An arginine on the target, a glutathione S-transferase family protein from a Deltaproteobacteria bacterium, meets a pair of aspartates on the starting minibinder. Beside these charges lies a largely helical surface with many hydrophobic side chains. The binder has 88 residues and three helices, with helix 2 running across that surface.

Target sequence: MDGDGVIYESAIINEYLEEKYPTTPLMPNDQLQRAKVRIWIDFFNSRIHPAAHDITHDKEPEKAKERMQNHLCTLDVAIAEKEYIAGPYSLADVTFVPFYVRRDRYGVVIDNSLPNLKRWGDELVARPAVASTL

Starting binder: MERLTREETAERLKQFAEGLEELTDSPDVADEVTDVANSMVYVIFDPDPDRTITEEDLRHLLALVRAAFERELERYEREERRRRRRRR

Backbone model:
Amino acid sequence: MDGDGVIYESAIINEYLEEKYPTTPLMPNDQLQRAKVRIWIDFFNSRIHPAAHDITHDKEPEKAKERMQNHLCTLDVAIAEKEYIAGPYSLADVTFVPFYVRRDRYGVVIDNSLPNLKRWGDELVARPAVASTL
Amino acid sequence: MERLTREETAERLKQFAEGLEELTDSPDVADEVTDVANSMVYVIFDPDPDRTITEEDLRHLLALVRAAFERELERYEREERRRRRRRR
Repeated sequence: MDGDGVIYESAIINEYLEEKYPTTPLMPNDQLQRAKVRIWIDFFNSRIHPAAHDITHDKEPEKAKERMQNHLCTLDVAIAEKEYIAGPYSLADVTFVPFYVRRDRYGVVIDNSLPNLKRWGDELVARPAVASTL
Repeated sequence: MERLTREETAERLKQFAEGLEELTDSPDVADEVTDVANSMVYVIFDPDPDRTITEEDLRHLLALVRAAFERELERYEREERRRRRRRR
């Protein structure tokens, strides 16, 4: 798939590093739970990132913004009664961080109309490792 | 020093990524390099924020960032050539 490798590279590197630094894993041991983490990573890479890309490249941007809003609503519902998207803190949460930090570039407003998503994103950027990159 | 803290590692990765980003006009390539570098900090230090790494570890991480940059730049340049051929 030409043109989509940007997200692909970071996801591969993240799994490699998680395996090399296993002190407190960012992937669960159970195979079903690992698949759930990967499903959320795929949701970002196959839904959110393409919509963000289309917005910033002016490719049918009003339709792309509509798709983005729908995906954000999906996330807000999914995180409603969870601290982290797949349960324990994982690579799925890590994958969301760059989008949340850069959200203004996509014309995305995450406020009290998406309260669970706002809580989740604000908690992620407050974590020491994320804060060190800001 | 033989070991780097979280903040030192983040700063070294940031500086390296910024240097690579000066070699491209593509915001997409620049964003990918930034995201790769920052995600390394998240993955390595979120589980143990007080962890330290060696200079050898850092050199390995920098090599991964450079490889990601080179691959992403090549992809961008290939797509630019395809767009130019289609426009005629």

All structures and binding verdicts here come from computation, not from experimental measurement. Mutations are always in the binder, and each variant is built on and compared with the baseline, the best design so far.

## Variant 1

Q: What does Tyr42Ser + Val43Lys do?

A: Predicted binding is much weaker, and the model finds no reliable pose. In the baseline, these helix 2 neighbors cover hydrophobic ground: Tyr42 lies on target Val94, Val97 and Val130, and Val43 on target Leu17, Leu26 and Leu91. Serine probably leaves a gap, while lysine brings a charge among leucines.

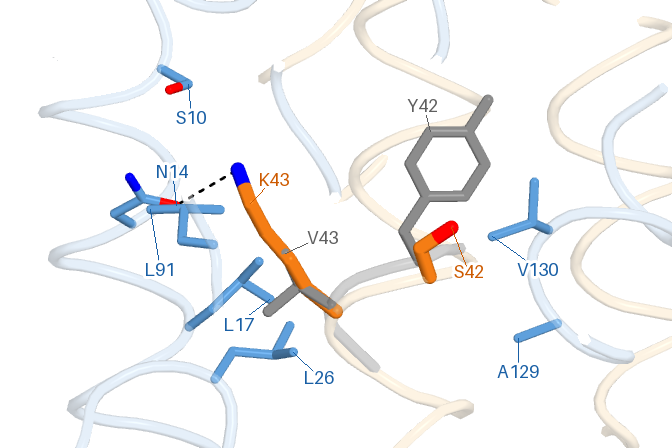
Val43Lys and Tyr42Ser near target Leu17, Leu26, Leu91 and Val130, with old side chains gray, new ones orange and target residues blue. Each close-up shows one of several predicted models, with close polar atoms joined by dashes; the discussion ignores those that don't recur across predictions.

## Variant 2

Q: How does Val36Glu + Tyr42Leu fare?

A: It is far inferior by the score, with no dependable placement. Leucine stays hydrophobic but cannot make Tyr42's hydrogen bond to target Thr133, and glutamate puts a charge where Val36 rested on target Ser10. Either could be responsible.

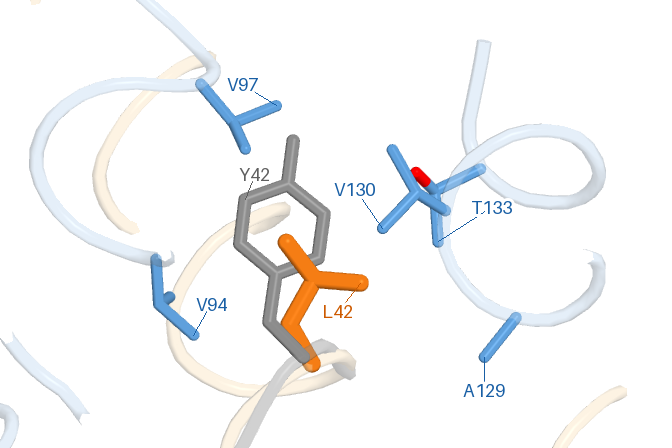
Tyr42Leu with target Val94, Val97, Val130 and Thr133.

## Variant 3

Q: What comes of Ile44Tyr + Asp46Glu?

A: Predicted binding is weaker. Tyr44 leans on target Tyr21, as isoleucine did. At the end of helix 2, Glu46 keeps the salt bridge to target Arg127 but loses aspartate's hydrogen bond to target Tyr89, so the longer acid may fit less neatly.

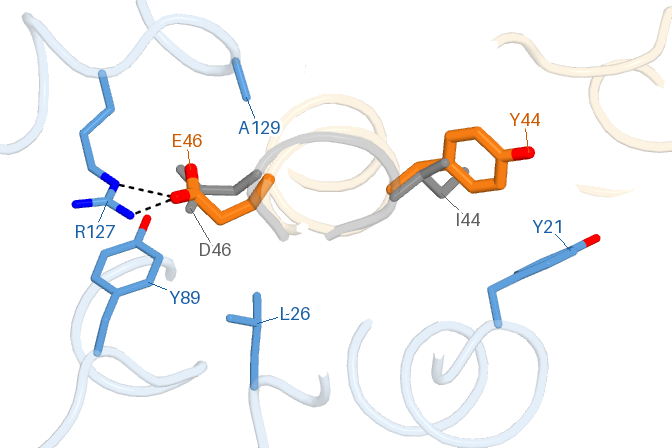
Asp46Glu and Ile44Tyr with target Tyr21, Tyr89 and Arg127.

## Variant 4

Q: And Ala10Glu + Pro47Ile + His60Arg + Ala68Gln?

A: The set is computed to be highly unfavorable, and its pose is uncertain. Ala10 had sat against target Ser132, the loop residue Pro47 against target Thr24 and Leu26, and His60 had hydrogen-bonded to target Tyr16. Losing proline's rigidity could matter, but the changes are too scattered to assign blame.

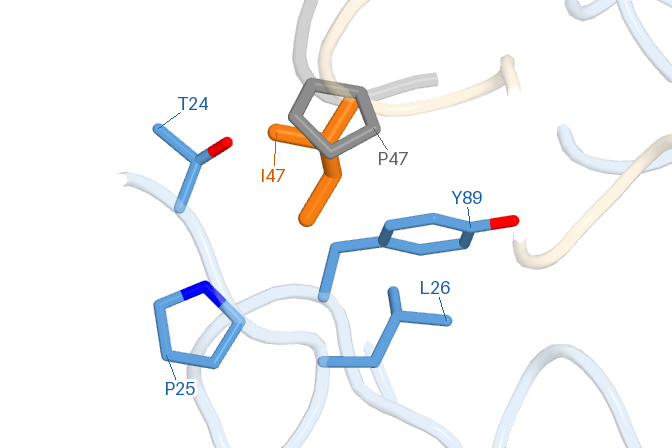
Pro47Ile with target Thr24, Pro25 and Leu26.

## Variant 5

Q: What happens with Arg6Ala + Tyr42Ala?

A: Predicted binding is far weaker. On helix 1, Arg6 lay along target Pro128, Ala129 and Ser132, whereas alanine makes no lasting contact. Ala42 retains only target Val94 from the tyrosine's broad footprint. A methyl group seems too small for one or both jobs.

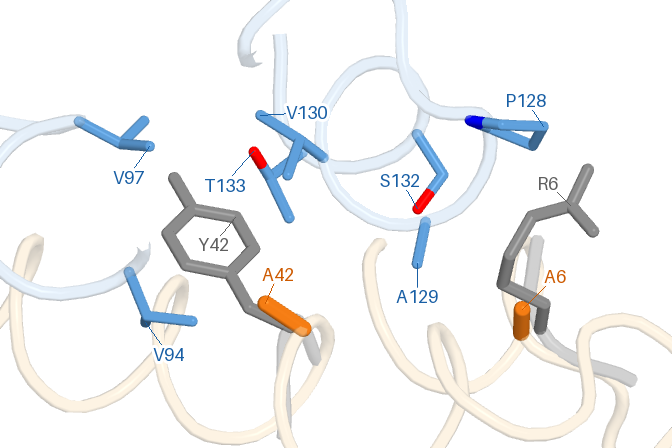
Tyr42Ala and Arg6Ala with target Val94, Pro128, Ala129 and Ser132.

## Variant 6

Q: What does Glu32His + Ser39Gln do?

A: Predicted binding is much stronger, and this becomes the baseline. Ser39, in the middle of helix 2, hardly reached the target. Glutamine hydrogen-bonds to target Ser10 and Asn14 while resting on target Val94 and Pro98, a plausible match for a partly polar, partly hydrophobic spot. His32 keeps the contact with target Val6 and removes a negative charge near target Glu9, which may also help.

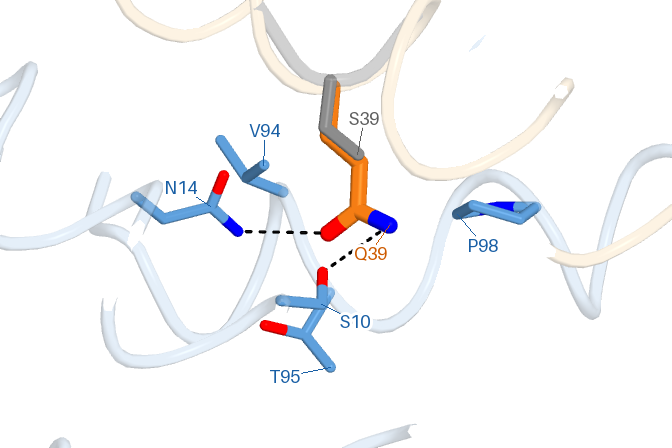
Ser39Gln with target Ser10, Asn14, Val94 and Pro98.

## Variant 7

Q: How does Asn38Met + Asp57Glu compare?

A: Predicted binding is about the same, so the baseline stands. Asn38 touched target Thr133, and the flexible methionine extends to target Pro98 and Val101 as well. Glu57, on helix 3, preserves a hydrogen bond to target Tyr21. The added packing brings no evident gain.

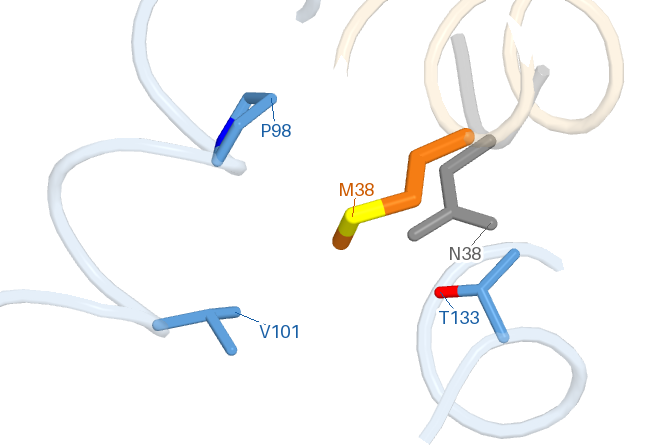
Asn38Met with target Pro98, Val101 and Thr133.

## Variant 8

Q: What about Glu21Ser + Pro27Gln + Asn38Met + Tyr42Ile?

A: The combination is superior by the score, and all four mutations carry forward. Ile42 gives up the hydrogen bond to target Thr133 but stays on target Val94, Val97 and Val130, which plausibly suit a compact hydrophobic side chain. Met38 adds target Pro98, Gln27 newly meets target Arg105, and Ser21 stays off the interface. Elsewhere, binder Lys14 gains a hydrogen bond to the backbone of target Leu134.

No single mutation can take the credit. Still, position 42 evidently need not be aromatic, so variant 2 may have suffered from leucine's different branching or from Val36Glu.

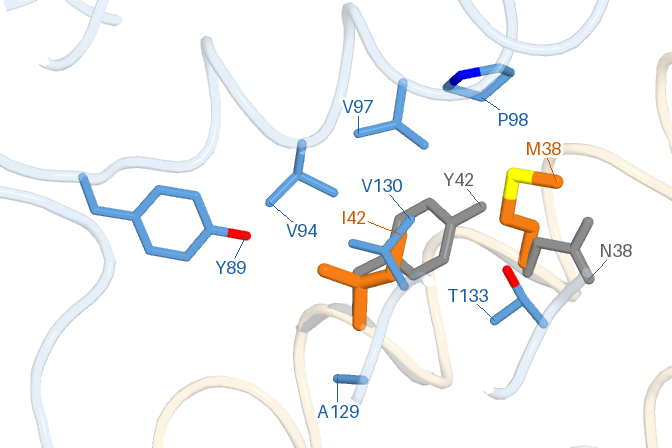
Tyr42Ile and Asn38Met with target Val94, Val97, Pro98, Val130 and Thr133.

## Variant 9

Q: What follows from Asp57Glu + Glu72Ala?

A: The pair is computed to be roughly neutral and is not kept. Glu57 hydrogen-bonds to target Tyr21, which aspartate now only grazes, while Ala72 largely lets go of target Val6. These helix 3 changes may cancel, or both may matter little.

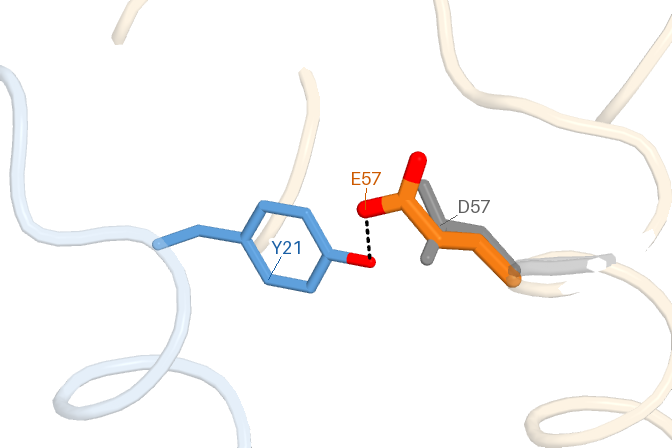
Asp57Glu with target Tyr21.

## Variant 10

Q: How does Ala10Lys + Phe45Lys + Asp48Ser + Ile53Phe fare?

A: It is far inferior by the score, and the binder shifts on the target. Lys10 touches target Leu134 instead of Ser132, Lys45 hydrogen-bonds to that serine, and Ser48 leaves target Thr23. Phe53 has no stable contact. Binder Arg6 also loses its hold around target Pro128, suggesting that the lysines displace helix 1.

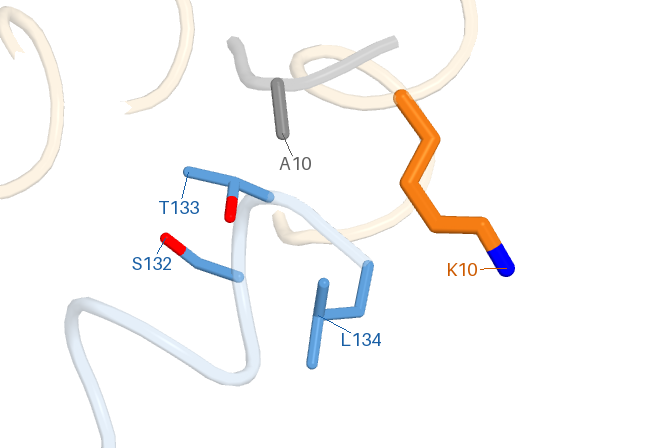
Ala10Lys with target Ser132, Thr133 and Leu134, the old binder laid onto the new pose.

## Variant 11

Q: What does Thr34Val + Asp35Lys + Val43Gln + Arg75Glu do?

A: Predicted binding is weaker. Lys35 replaces a salt bridge to target Arg102 with a like charge, although Val34 now touches that arginine. Gln43 sets a polar amide among the target's leucines and loses valine's contacts with target Asn14 and Glu18. Both mismatches are likely costs, while position 75 had little contact to lose.

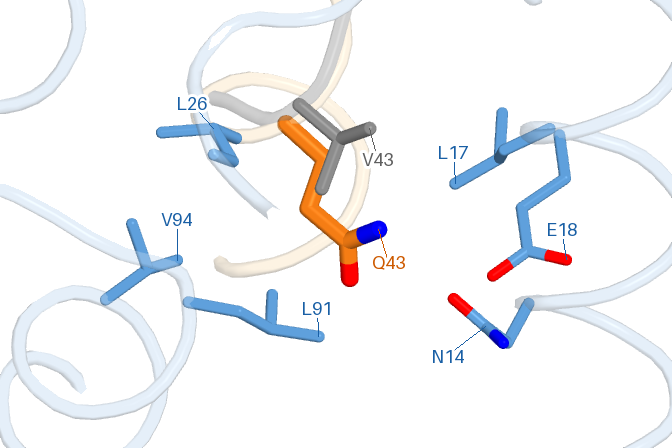
Val43Gln with target Asn14, Leu17, Glu18, Leu26 and Leu91.

## Variant 12

Q: And Arg6Lys + Ala10Phe + Ile44Asp + Asp48Glu?

A: The set is computed to be very unfavorable, and no trustworthy pose emerges. Phenylalanine may crowd the spot where Ala10 met target Ser132, and lysine lacks the flat guanidinium group of Arg6. Aspartate also replaces Ile44's hydrophobic contact with target Tyr21. These remain guesses without a firm structure.

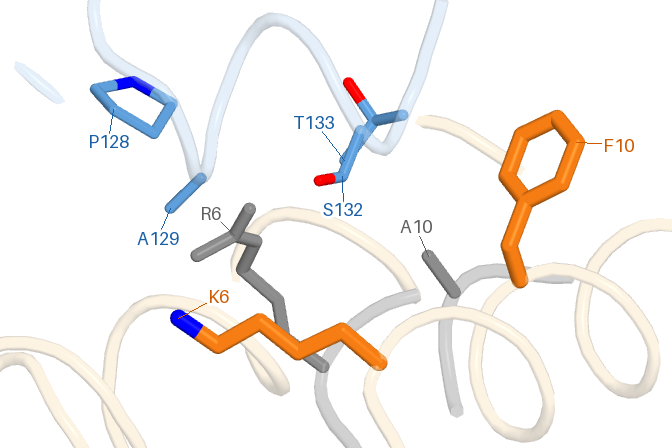
Arg6Lys and Ala10Phe with target Pro128, Ala129 and Ser132, the variant laid onto the earlier design's pose.

## Variant 13

Q: What comes of His32Leu + Gln39Asn + Val43Asn + Asp46Glu?

A: The variant is inferior by the score. Leu32 cannot make the hydrogen bond that His32 forms with target Glu9 in this baseline. Asn39 appears too short to reach target Asn14, and polar Asn43 loses target Leu91. Glu46 keeps its bonds to both target Tyr89 and Arg127 this time, pointing toward the other mutations.

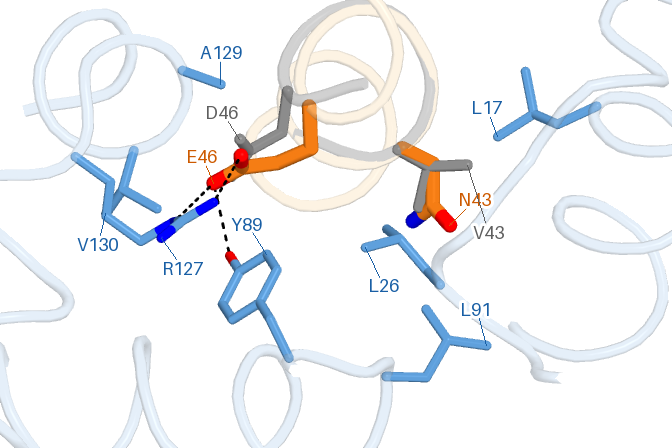
Val43Asn and Asp46Glu with target Leu17, Leu26, Tyr89, Leu91 and Arg127.

## Variant 14

Q: What happens with Arg6Glu + Leu64Pro?

A: Predicted binding is much weaker. Glu6 still hydrogen-bonds to target Ser132 but no longer lies on target Pro128 and Ala129, and binder Glu7, Ala10 and Lys14 lose contacts too. Pro64 leaves target Tyr16 and, lacking a backbone NH, probably distorts helix 3.

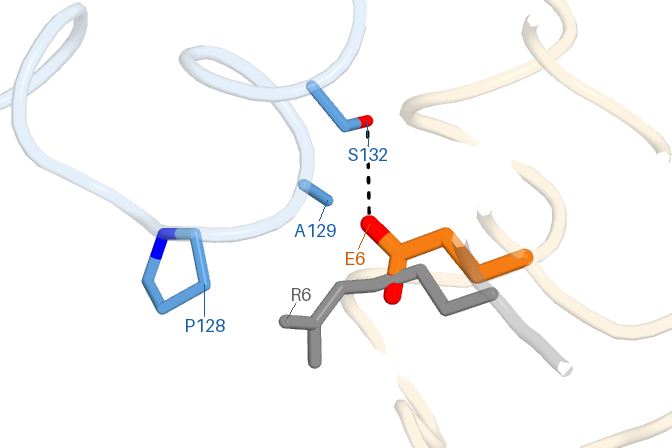
Arg6Glu with target Pro128, Ala129 and Ser132.

## Variant 15

Q: How does Asp28Glu + Gln39Asp + Leu64Tyr + Ala68Leu compare?

A: It is computed to be unfavorable. Glu28 loses aspartate's hydrogen bonds to target His53 and His57. Asp39 keeps target Val94 but misses Asn14 and Pro98, again suggesting that glutamine's length matters. Tyr64 trades target Tyr16 for Tyr8 and Ile13, and Leu68 finds no steady partner.

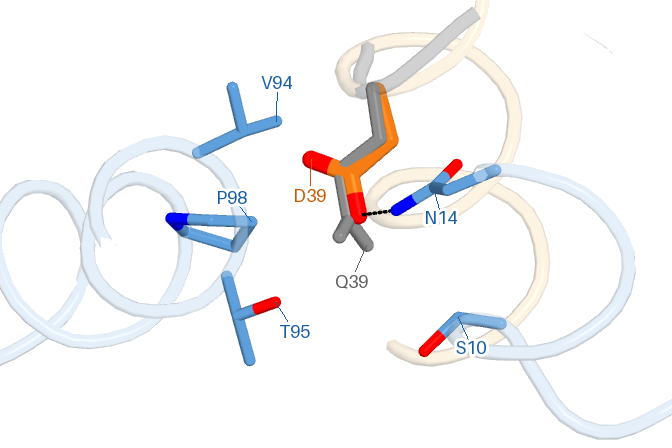
Gln39Asp with target Asn14, Val94 and Pro98.

## Variant 16

Q: What does Val36Ile + Ile44Val do?

A: Predicted binding is essentially unchanged, and the baseline stays. Ile36 settles against target Ser10 and Ile13, which valine only brushes, and Val44 still meets target Tyr21. Both helix 2 positions seem to tolerate a modest hydrophobic swap.

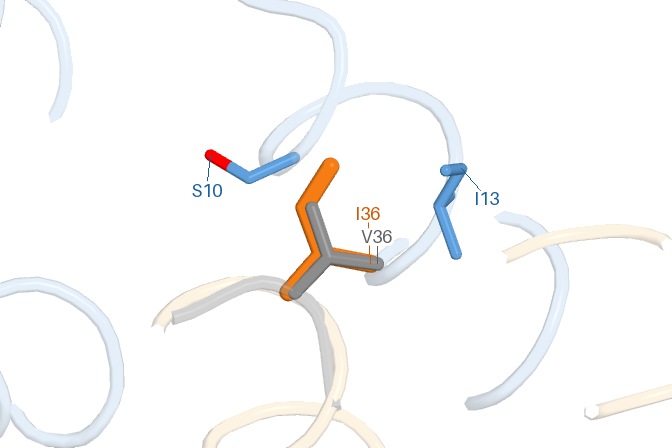
Val36Ile with target Ser10 and Ile13.

## Variant 17

Q: What about Ala10Glu + Lys14Arg + Val41Ile + His60Ser?

A: Predicted binding is weaker. Glu10 scarcely meets target Ser132, and binder Arg6 loses its packing nearby, so a larger residue at position 10 may again unseat helix 1. Arg14 drops the hydrogen bond to target Leu134, and Ser60 the one to target Tyr16. Ile41 stays on target Thr133.

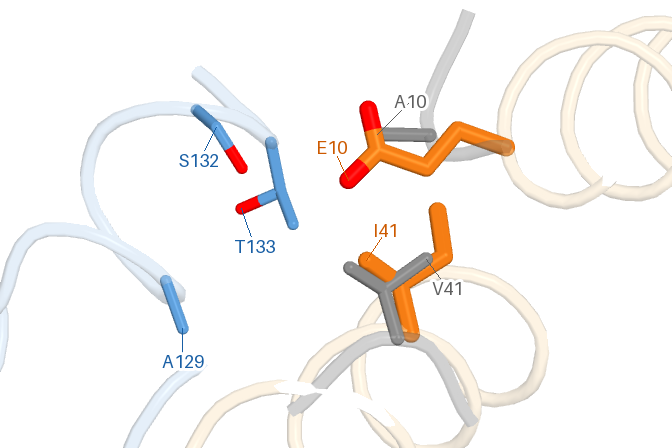
Val41Ile and Ala10Glu with target Ala129, Ser132 and Thr133.

## Variant 18

Q: How does Asp31Glu + Val36Met fare?

A: It is level with the baseline by the score and is not adopted. Glu31 preserves the salt bridges to target Arg102 and Arg105, suggesting that charge counts for more than length here. Met36 reaches target Ile13 without a clear benefit.

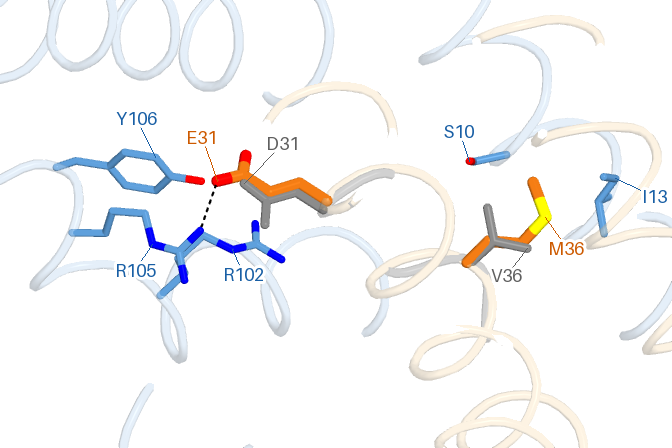
Asp31Glu and Val36Met with target Ile13, Arg102 and Arg105.

## Variant 19

Q: What follows from Ile53Val + Leu61Met?

A: The pair is computed to be about neutral, leaving the baseline in place. Ile53, in the loop, only skimmed target Tyr21, and valine makes no regular contact. Position 61, on helix 3, swaps a faint touch on target Leu17 for one on Tyr21. Both appear peripheral.

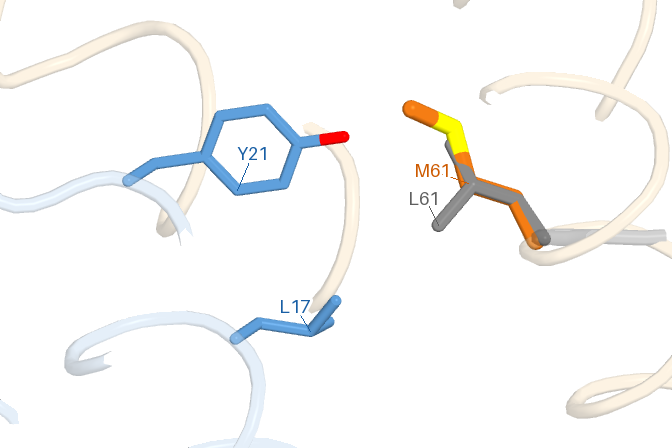
Leu61Met with target Leu17 and Tyr21.

## What this target wants

The best design is variant 8, carrying Glu21Ser + Pro27Gln + Glu32His + Asn38Met + Ser39Gln + Tyr42Ile. Its predicted binding is much stronger than the starting design's, and its interface is modelled with confidence.

Final binder: MERLTREETAERLKQFAEGLSELTDSQDVADHVTDVAMQMVIVIFDPDPDRTITEEDLRHLLALVRAAFERELERYEREERRRRRRRR

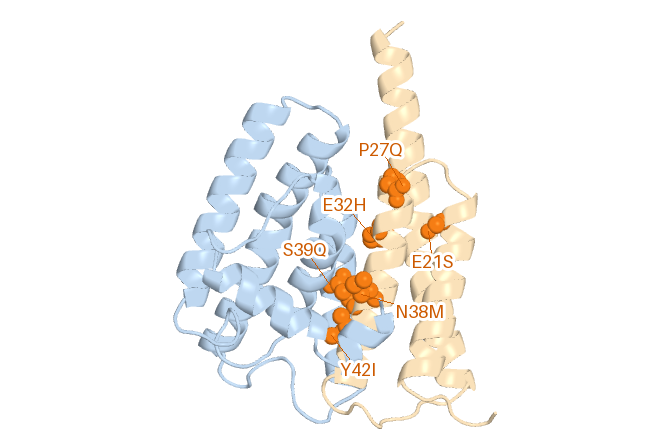
The final complex, with the target pale blue, the binder pale orange and side chains that differ from the start as orange spheres.

Because mutations always came in groups, preferences at single positions are inferences. The predictions favor a hydrophobic center on binder helix 2, with isoleucine or tyrosine at 42 against the target's valines and valine at 43 against its leucines. Beside them, glutamine at 39 is long enough to hydrogen-bond to target Asn14 while lying on target Val94 and Pro98.

Around that center, they favor acids at binder positions 31 and 35 facing target Arg102, Asp46 facing target Arg127, Asp28 by the target's histidines and His32 by target Glu9. Helix 1 fares best with Arg6 and a small Ala10 against target Ser132.

The predictions argue against tiny side chains at binder position 42, polar ones at 43, shorter ones at 39, larger ones at 10, a positive charge at 35 and proline within helix 3. Conservative swaps at 36, 44, 53, 57 and 61 appear tolerated, but bring no computed gain.